Scientist: The target is an exosome protein from Thermoprotei.

Target sequence: MVKVMSLNFSASCHATEDVEKVKRAMLNLIPEDLRKKVSFDEQILKGHYGNPIIRLSFNLKGEDAEKTLRHIAKNIDEISKRLLNASLNLRLELPKLYLRFSKQEAYLGKIVLEDSDDIVKVVVSFSTKKTEALIKYLEKIGLI

Starting binder: NGNLSEEEKRRLRRLRRALRIYKELRRRLLEKMTPDSSPAEKKQLRLVEEVIRAIEKAIREIESQ

Backbone model:
Amino acid sequence: MVKVMSLNFSASCHATEDVEKVKRAMLNLIPEDLRKKVSFDEQILKGHYGNPIIRLSFNLKGEDAEKTLRHIAKNIDEISKRLLNASLNLRLELPKLYLRFSKQEAYLGKIVLEDSDDIVKVVVSFSTKKTEALIKYLEKIGLI
Amino acid sequence: NGNLSEEEKRRLRRLRRALRIYKELRRRLLEKMTPDSSPAEKKQLRLVEEVIRAIEKAIREIESQ
């Protein structure tokens, strides 16, 4: 039916931030037993004003991806869940769902939707392009 | 209430930011609405209004503590 193919996590680490704390924020979004399997990619980029930024990313596939999306659904903040439901059509570009979580709250162990720039971005890739089936799946796992 | 914890202050700032975003989305949706608007567009407006009410309730609850 609906399969979760992958989750891609990314976040910016600005020059004034501790890279290890940003990595911890990103890892706090995934099940604890998967954290040791993560291999971070680090890419140096220029920000809007030429300042250096480290882009951190990692990818989870297959069974680990589905387990992680279910973990996020189980632990997402209640207000965030309602916001996601109301804004789903703005975040869904089939077969992908684009999620943005507060980097600060993630460091504290909380999964909270965030619309500013200080975020961990999670791109979910699904096996289906059928919107209705996907919405039912997201409701079933408790993400919306 | 000036005695809010730092966690409550962070939550309030996040909620107020979200409120501004969703009120602007509501405004844009209302500008586009016509009698011929699709059921999907009408549903989106209802969901946005529900979220706005939920955010306002959450803000009131924090501020009344």
């Amino acid at each position: 039916m609906v399969k979760v193919m992958s989750l891609n996590f990314s976040a910016s680490c600005h020059a004034t931030e501790d890279v290890e704390k940003v990595k911890r924020a990103m890892l706090n979004l995934i099940p604890e037993d998967l954290r040791k399997k993560v291999s971070f990619d680090e890419q140096i980029l220029k920000g809007h004003y030429g300042n250096p930024i480290i882009r951190l990313s990692f990818n989870l596939k297959g069974e680990d991806a589905e387990k992680t999306l279910r973990h996020i659904a189980k632990n997402i903040d209640e207000i965030s869940k309602r916001l996601l439901n109301a804004s789903l059509n703005l975040r869904l570009e089939l077969p992908k769902l684009y999620l943005r979580f507060s980097k600060q709250e993630a460091y504290l162990g909380k999964i909270v939707l965030e619309d500013s720039d200080d975020i961990v971005k999670v791109v979910v890739s699904f096996s289906t392009k059928k919107t209705e089936a996907l919405i039912k799946y997201l409701e079933k796992i408790g993400l919306i | 209430n000036g005695n809010l914890s730092e966690e409550e202050k962070r939550r309030l700032r996040r909620l107020r930011r979200a409120l501004r975003i969703y009120k602007e989305l509501r405004r844009r949706l209302l500008e586009k609405m016509t009698p011929d608007s699709s059921p999907a567009e009408k549903k989106q407006l209802r969901l946005v209004e529900e979220v706005i009410r939920a955010i306002e309730k959450a803000i009131r609850e924090i501020e009344s503590q």

Colleague: All structures and binding effects here are predictions, not measurements.

Scientist: Up, down or flat: how do Y22H and I55R together affect predicted binding?

Colleague: Down. The binder's Tyr22, on helix 1, hydrogen-bonds to the backbone of target Leu83 and rests against Leu83 and Ser87. Its Ile55, on helix 2, also meets Leu83. Polar replacements may suit that leucine poorly, but the variant has no reliable pose. The starting design remains the incumbent, our best so far.

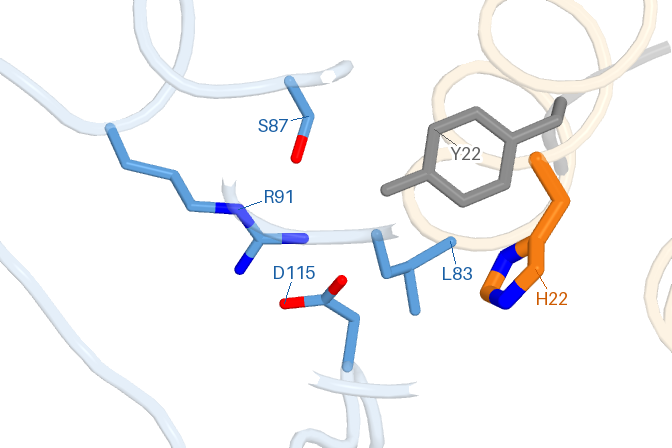
Y22H near target Leu83, Ser87, Arg91 and Asp115, with the old side chain gray, the new one orange and target residues blue. Only one of the repeated predictions is pictured each time, with dashes for its possible hydrogen bonds; some don't hold up in repeat predictions, and the text doesn't count them.

Scientist: Does the variant with L25Y and L47A lose affinity?

Colleague: No, it gains predicted affinity and becomes the incumbent. On helix 1, Leu25 lies against target Leu90, whereas Tyr25 finds no lasting partner. On helix 2, position 47 shrinks and trades target Ala86 for Leu90. Binder Arg11, Val48 and Glu61 also pick up target Ile79, Leu90 and Arg82, respectively. The helices may settle differently, though neither substitution can be credited alone.

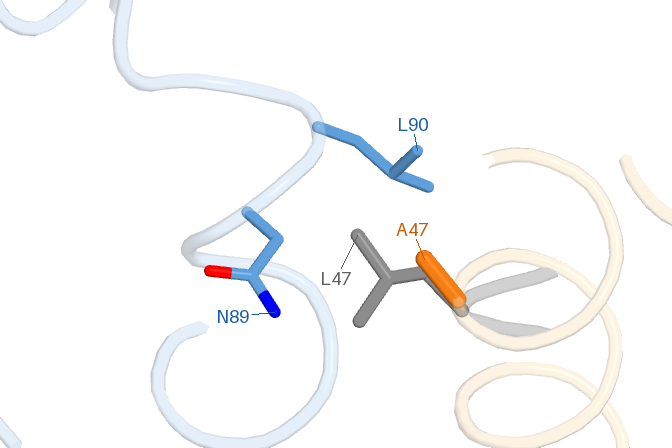
L47A near target Asn89 and Leu90, with the old binder overlaid on the new pose.

Scientist: Tighter or looser binding after R11M and R14E?

Colleague: Much looser, as modelled. Both helix 1 arginines form salt bridges in the incumbent, Arg11 with target Asp77 and Arg14 with Glu105. No dependable pose emerges, but removing one positive charge and reversing another plausibly suits this acidic surface badly.

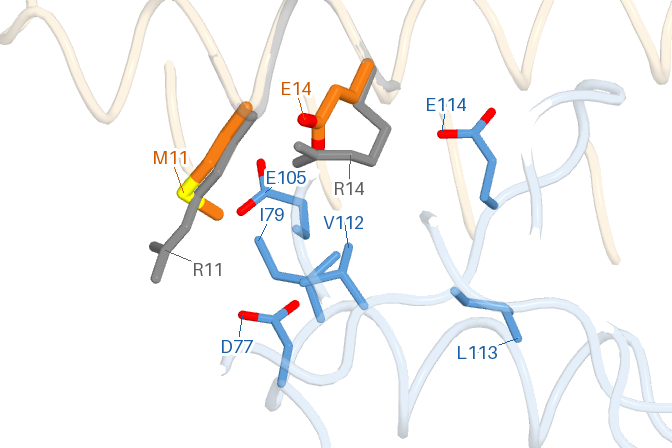
R11M and R14E on the earlier pose, near target Asp77, Ile79, Glu105 and Val112.

Scientist: What's the likely effect of R14F with A18R?

Colleague: Likely a large loss in binding. Phenylalanine cannot keep the bridge to target Glu105, and the small Ala18 on helix 1 sits against target Asp115. Either new side chain might crowd the interface, though their placement is uncertain.

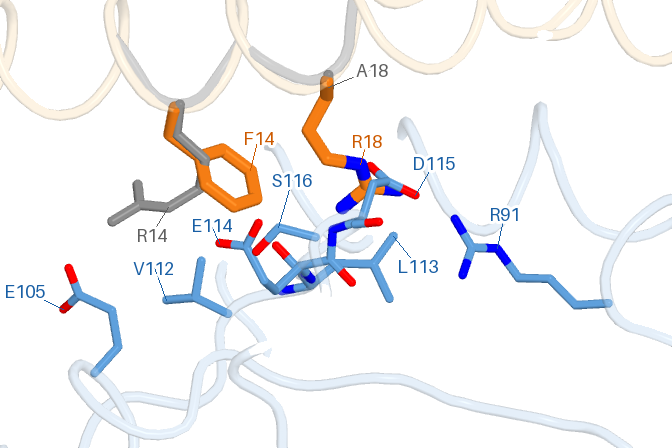
R14F and A18R on the earlier pose, near target Glu105, Val112 and Asp115.

Scientist: Is binding up, down or flat with R17K?

Colleague: Down, by prediction. Arg17 on helix 1 forms a salt bridge with target Glu114, while lysine leans on Ser116 instead. The charge is unchanged, so arginine's reach or broad charged tip probably matters.

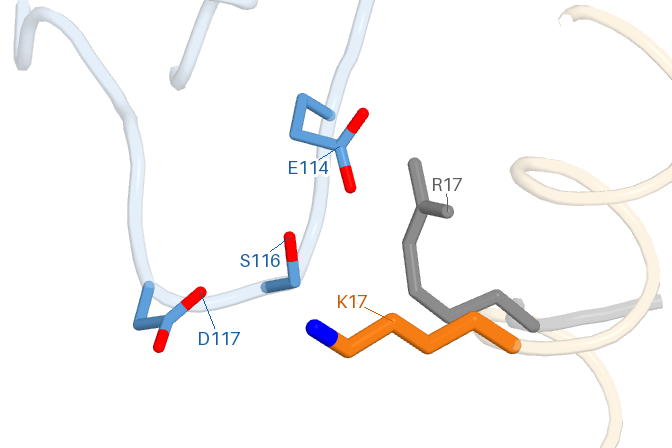
R17K near target Glu114, Ser116 and Asp117.

Scientist: Does combining I21Y and A47M cost affinity?

Colleague: Yes, a large loss is expected. The binder's Ile21, on helix 1, touches target Asp115, and its Ala47 touches Leu90. Both replacements are bigger and may not fit, but without a trustworthy pose that remains an inference.

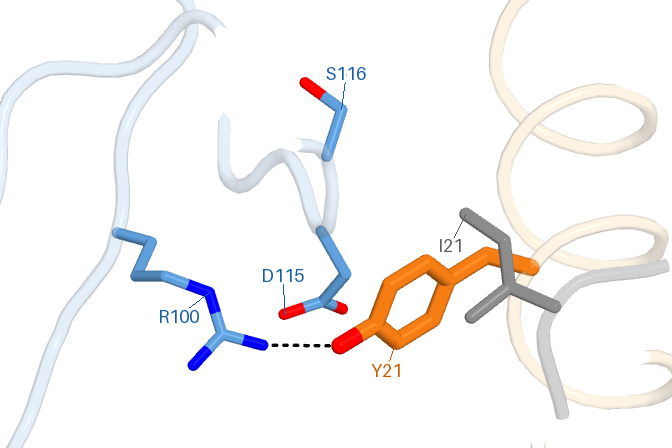
I21Y near target Arg100, Asp115 and Ser116.

Scientist: Tighter or looser after R14K alone?

Colleague: Far looser in the prediction, with no settled pose. Binder Arg14 lies against target Val112 as well as pairing with Glu105. Lysine keeps the charge, which suggests that shape and packing count here.

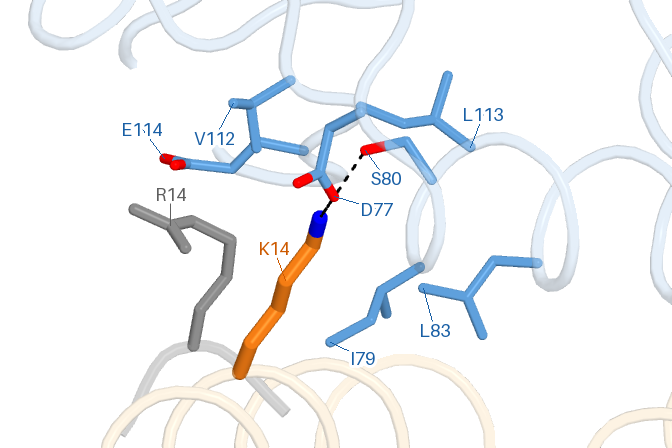
R14K near target Asp77, Ile79, Val112 and Glu114.

Scientist: What is Y22N likely to do?

Colleague: Likely weaken binding sharply. In the incumbent, Tyr22 now hydrogen-bonds to target Arg91 and Asp115 and packs against Leu90 and Asp115. The variant cannot be placed reliably, but asparagine is presumably too short to span those partners.

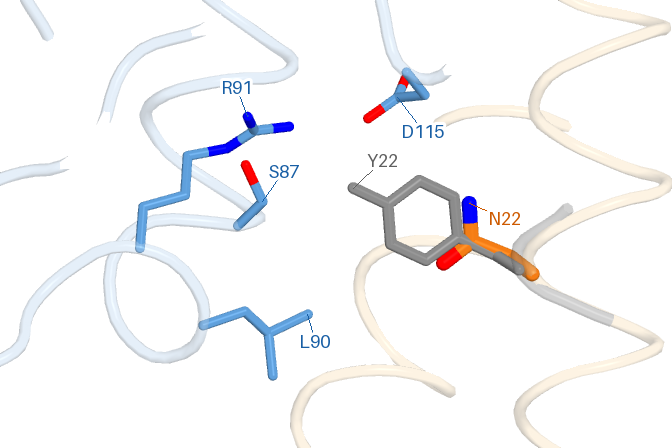
Y22N on the earlier pose, near target Leu90, Arg91 and Asp115.

Scientist: Up, down or flat for the step pairing R11N with V51H?

Colleague: Flat, as computed, so the incumbent stays. Binder Asn11 keeps touching target Ile79 but loses the Asp77 bridge. Binder Arg14 takes that over, leaving Glu105. On helix 2, His51 adds target Leu83 and Leu90 to valine's Ser87 contact, while binder Ile55 loses Leu83. The gains and losses seem to cancel.

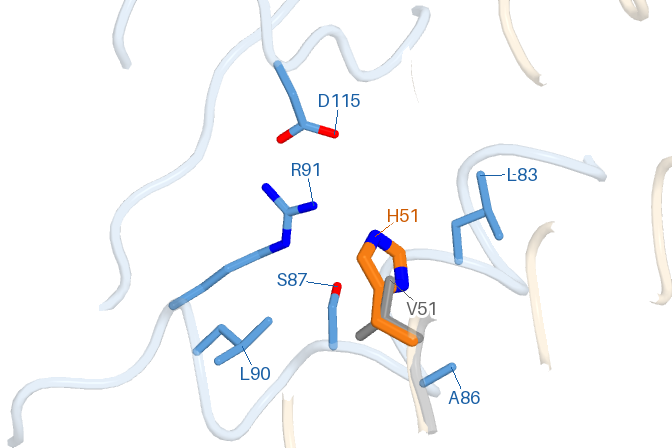
V51H near target Leu83, Ser87 and Leu90.

Scientist: Does the variant with V48T and E61M lose affinity?

Colleague: Yes, predicted affinity falls steeply, and the pose is uncertain. On helix 2, threonine brings a hydroxyl to where Val48 meets the target's hydrophobic Leu90, and methionine cannot reproduce Glu61's salt bridge with target Arg82. Either could be responsible.

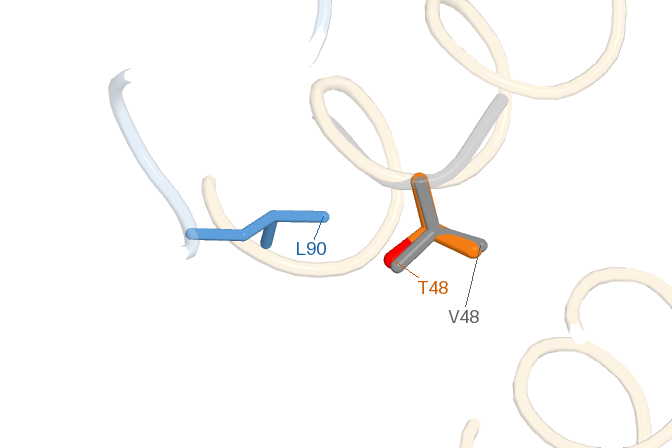
V48T on the earlier pose, near target Leu90.

Scientist: Tighter or looser with R11F?

Colleague: Much looser, as modelled, with no convincing pose. Phenylalanine cannot pair with target Asp77. Yet asparagine also gives up that bridge and is tolerated alongside V51H, so the ring's bulk may be part of the trouble.

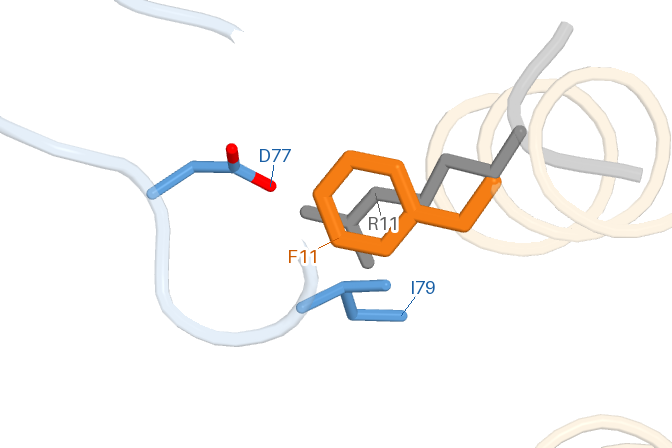
R11F near target Asp77 and Ile79.

Scientist: What's the likely effect of E61Y?

Colleague: Likely a large loss in binding. Where tyrosine would sit is unclear, but it lacks the negative charge that pairs with target Arg82. This single substitution suggests that the bridge matters, consistent with the step containing E61M.

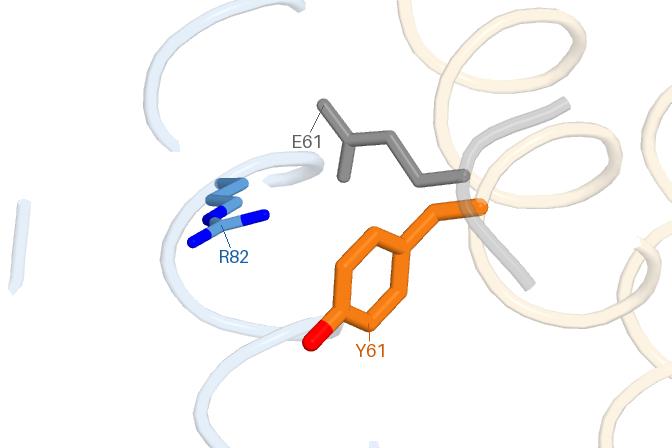
E61Y near target Arg82.

Scientist: Does R17L send binding up, down or nowhere?

Colleague: Far down, by prediction, leaving no reliable pose. Leucine is shorter than arginine and uncharged, so it cannot bridge to target Glu114. Together with R17K, this points to a need for both charge and reach.

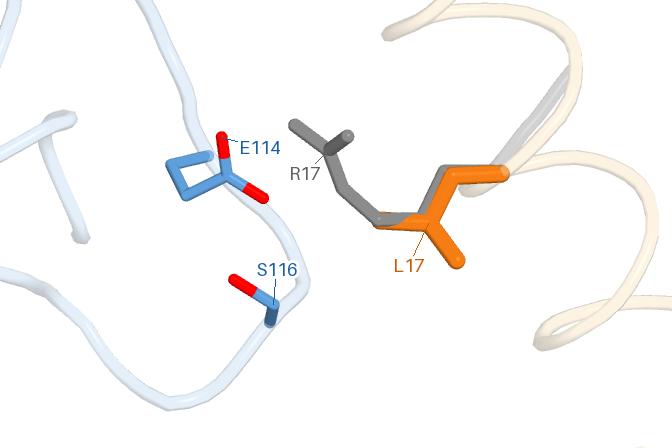
R17L on the earlier pose, near target Glu114 and Ser116.

Scientist: Is affinity lost with L15H and A47R?

Colleague: Yes, the computed loss is large. Leu15 on helix 1 only grazes target Ile79 and Leu83, while binder Ala47 sits against Leu90. Polar or charged groups may be unwelcome beside these hydrophobic residues, especially a long arginine replacing alanine, though the pose is too doubtful to tell.

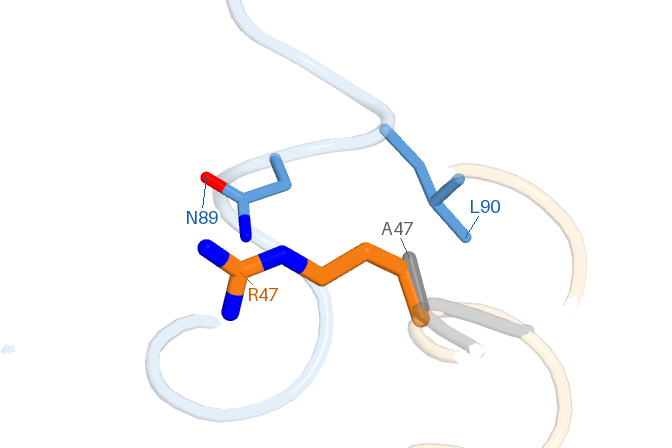
A47R on the earlier pose, near target Asn89 and Leu90.

Scientist: Tighter or looser after R17K with Y22F?

Colleague: Much looser is the prediction, with no clear placement. R17K is already unfavorable alone, and phenylalanine lacks the hydroxyl that Tyr22 can offer target Arg91 and Asp115. The steeper drop suggests those hydrogen bonds contribute.

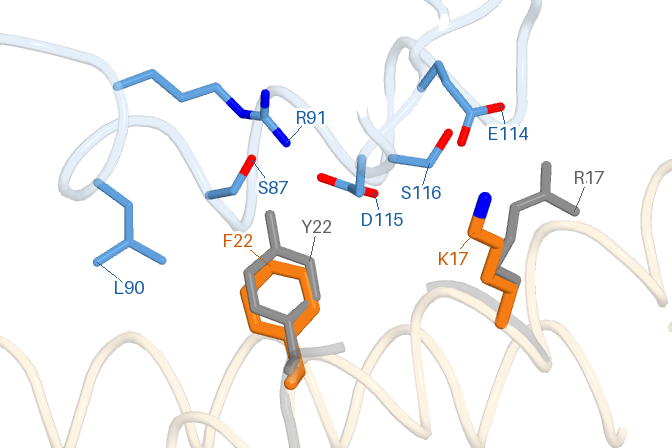
Y22F and R17K on the earlier pose, near target Arg91, Glu114 and Asp115.

Scientist: What's the likely effect of R14I?

Colleague: Likely a large gain in binding, making this the incumbent. Position 14 gives up target Glu105 and Val112 and packs against Glu114. Binder Arg11 now reaches Val112, and Ile62 on helix 2 meets target Ile79. A compact, branched hydrophobic side chain may let the helices seat better than lysine does, or than phenylalanine and glutamate do in their paired substitutions.

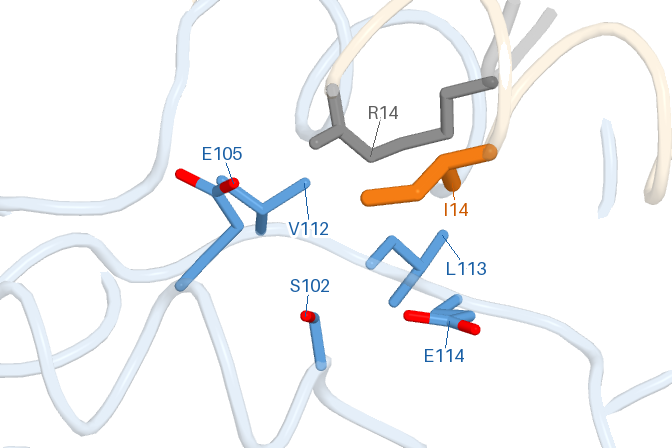
R14I near target Glu105, Val112 and Glu114.

Scientist: Up, down or flat when R10K is added to that?

Colleague: Far down, as predicted. Arg10 on helix 1 supplies the incumbent's only salt bridge to target Glu105. Lysine may not match its geometry, but there is no dependable pose to explain so large a drop.

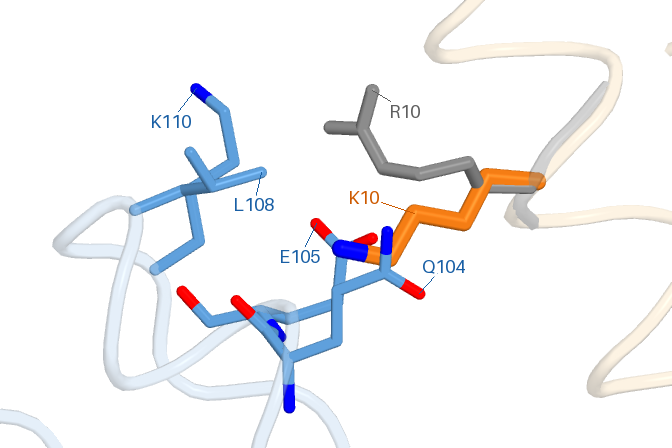
R10K on the earlier pose, near target Gln104, Glu105, Leu108 and Lys110.

Scientist: Which design is best overall?

Colleague: The one carrying L25Y, L47A and R14I. It is predicted to bind far better than the start, and its interface is modelled with confidence.

Final sequence: NGNLSEEEKRRLRILRRALRIYKEYRRRLLEKMTPDSSPAEKKQLRAVEEVIRAIEKAIREIESQ

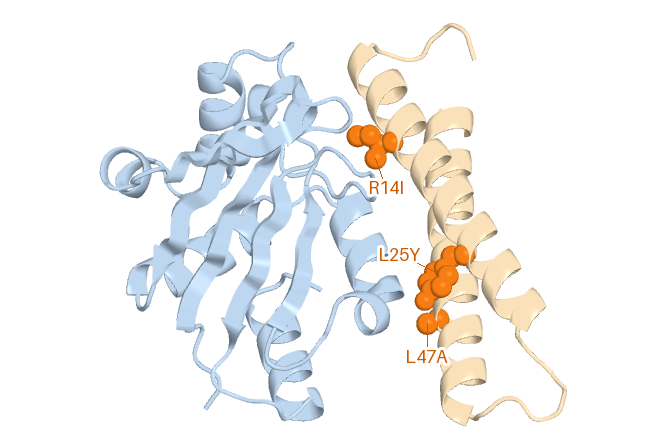
The final complex, with the target pale blue, the binder pale orange and the side chains from R14I, L25Y and L47A as orange spheres.

Scientist: So what does this target want from a binder?

Colleague: On helix 1, the predictions favor arginines at 10, 11 and 17, facing target Glu105, Asp77 and Glu114, with Glu7 opposite target Lys110. They prefer compact, hydrophobic isoleucine at 14, even at the cost of a salt bridge, and tyrosine at 22 for hydrogen bonds to target Arg91 and Asp115.

On helix 2, they favor small nonpolar Ala47 and Val48 against target Leu90, and an acidic Glu61 for target Arg82. Binder Val51, Ile55 and Ile62 extend the packing over target Ala86, Leu83 and Ile79, respectively.

They argue against treating lysine as a stand-in for arginine at binder positions 10, 14 or 17, putting aromatic rings at 11 or 61, removing the charge at 17, or shortening 22. Extra bulk at 18, 21 or 47 and polarity at 15, 48 or 55 also look unfavorable, though that evidence comes only from paired substitutions.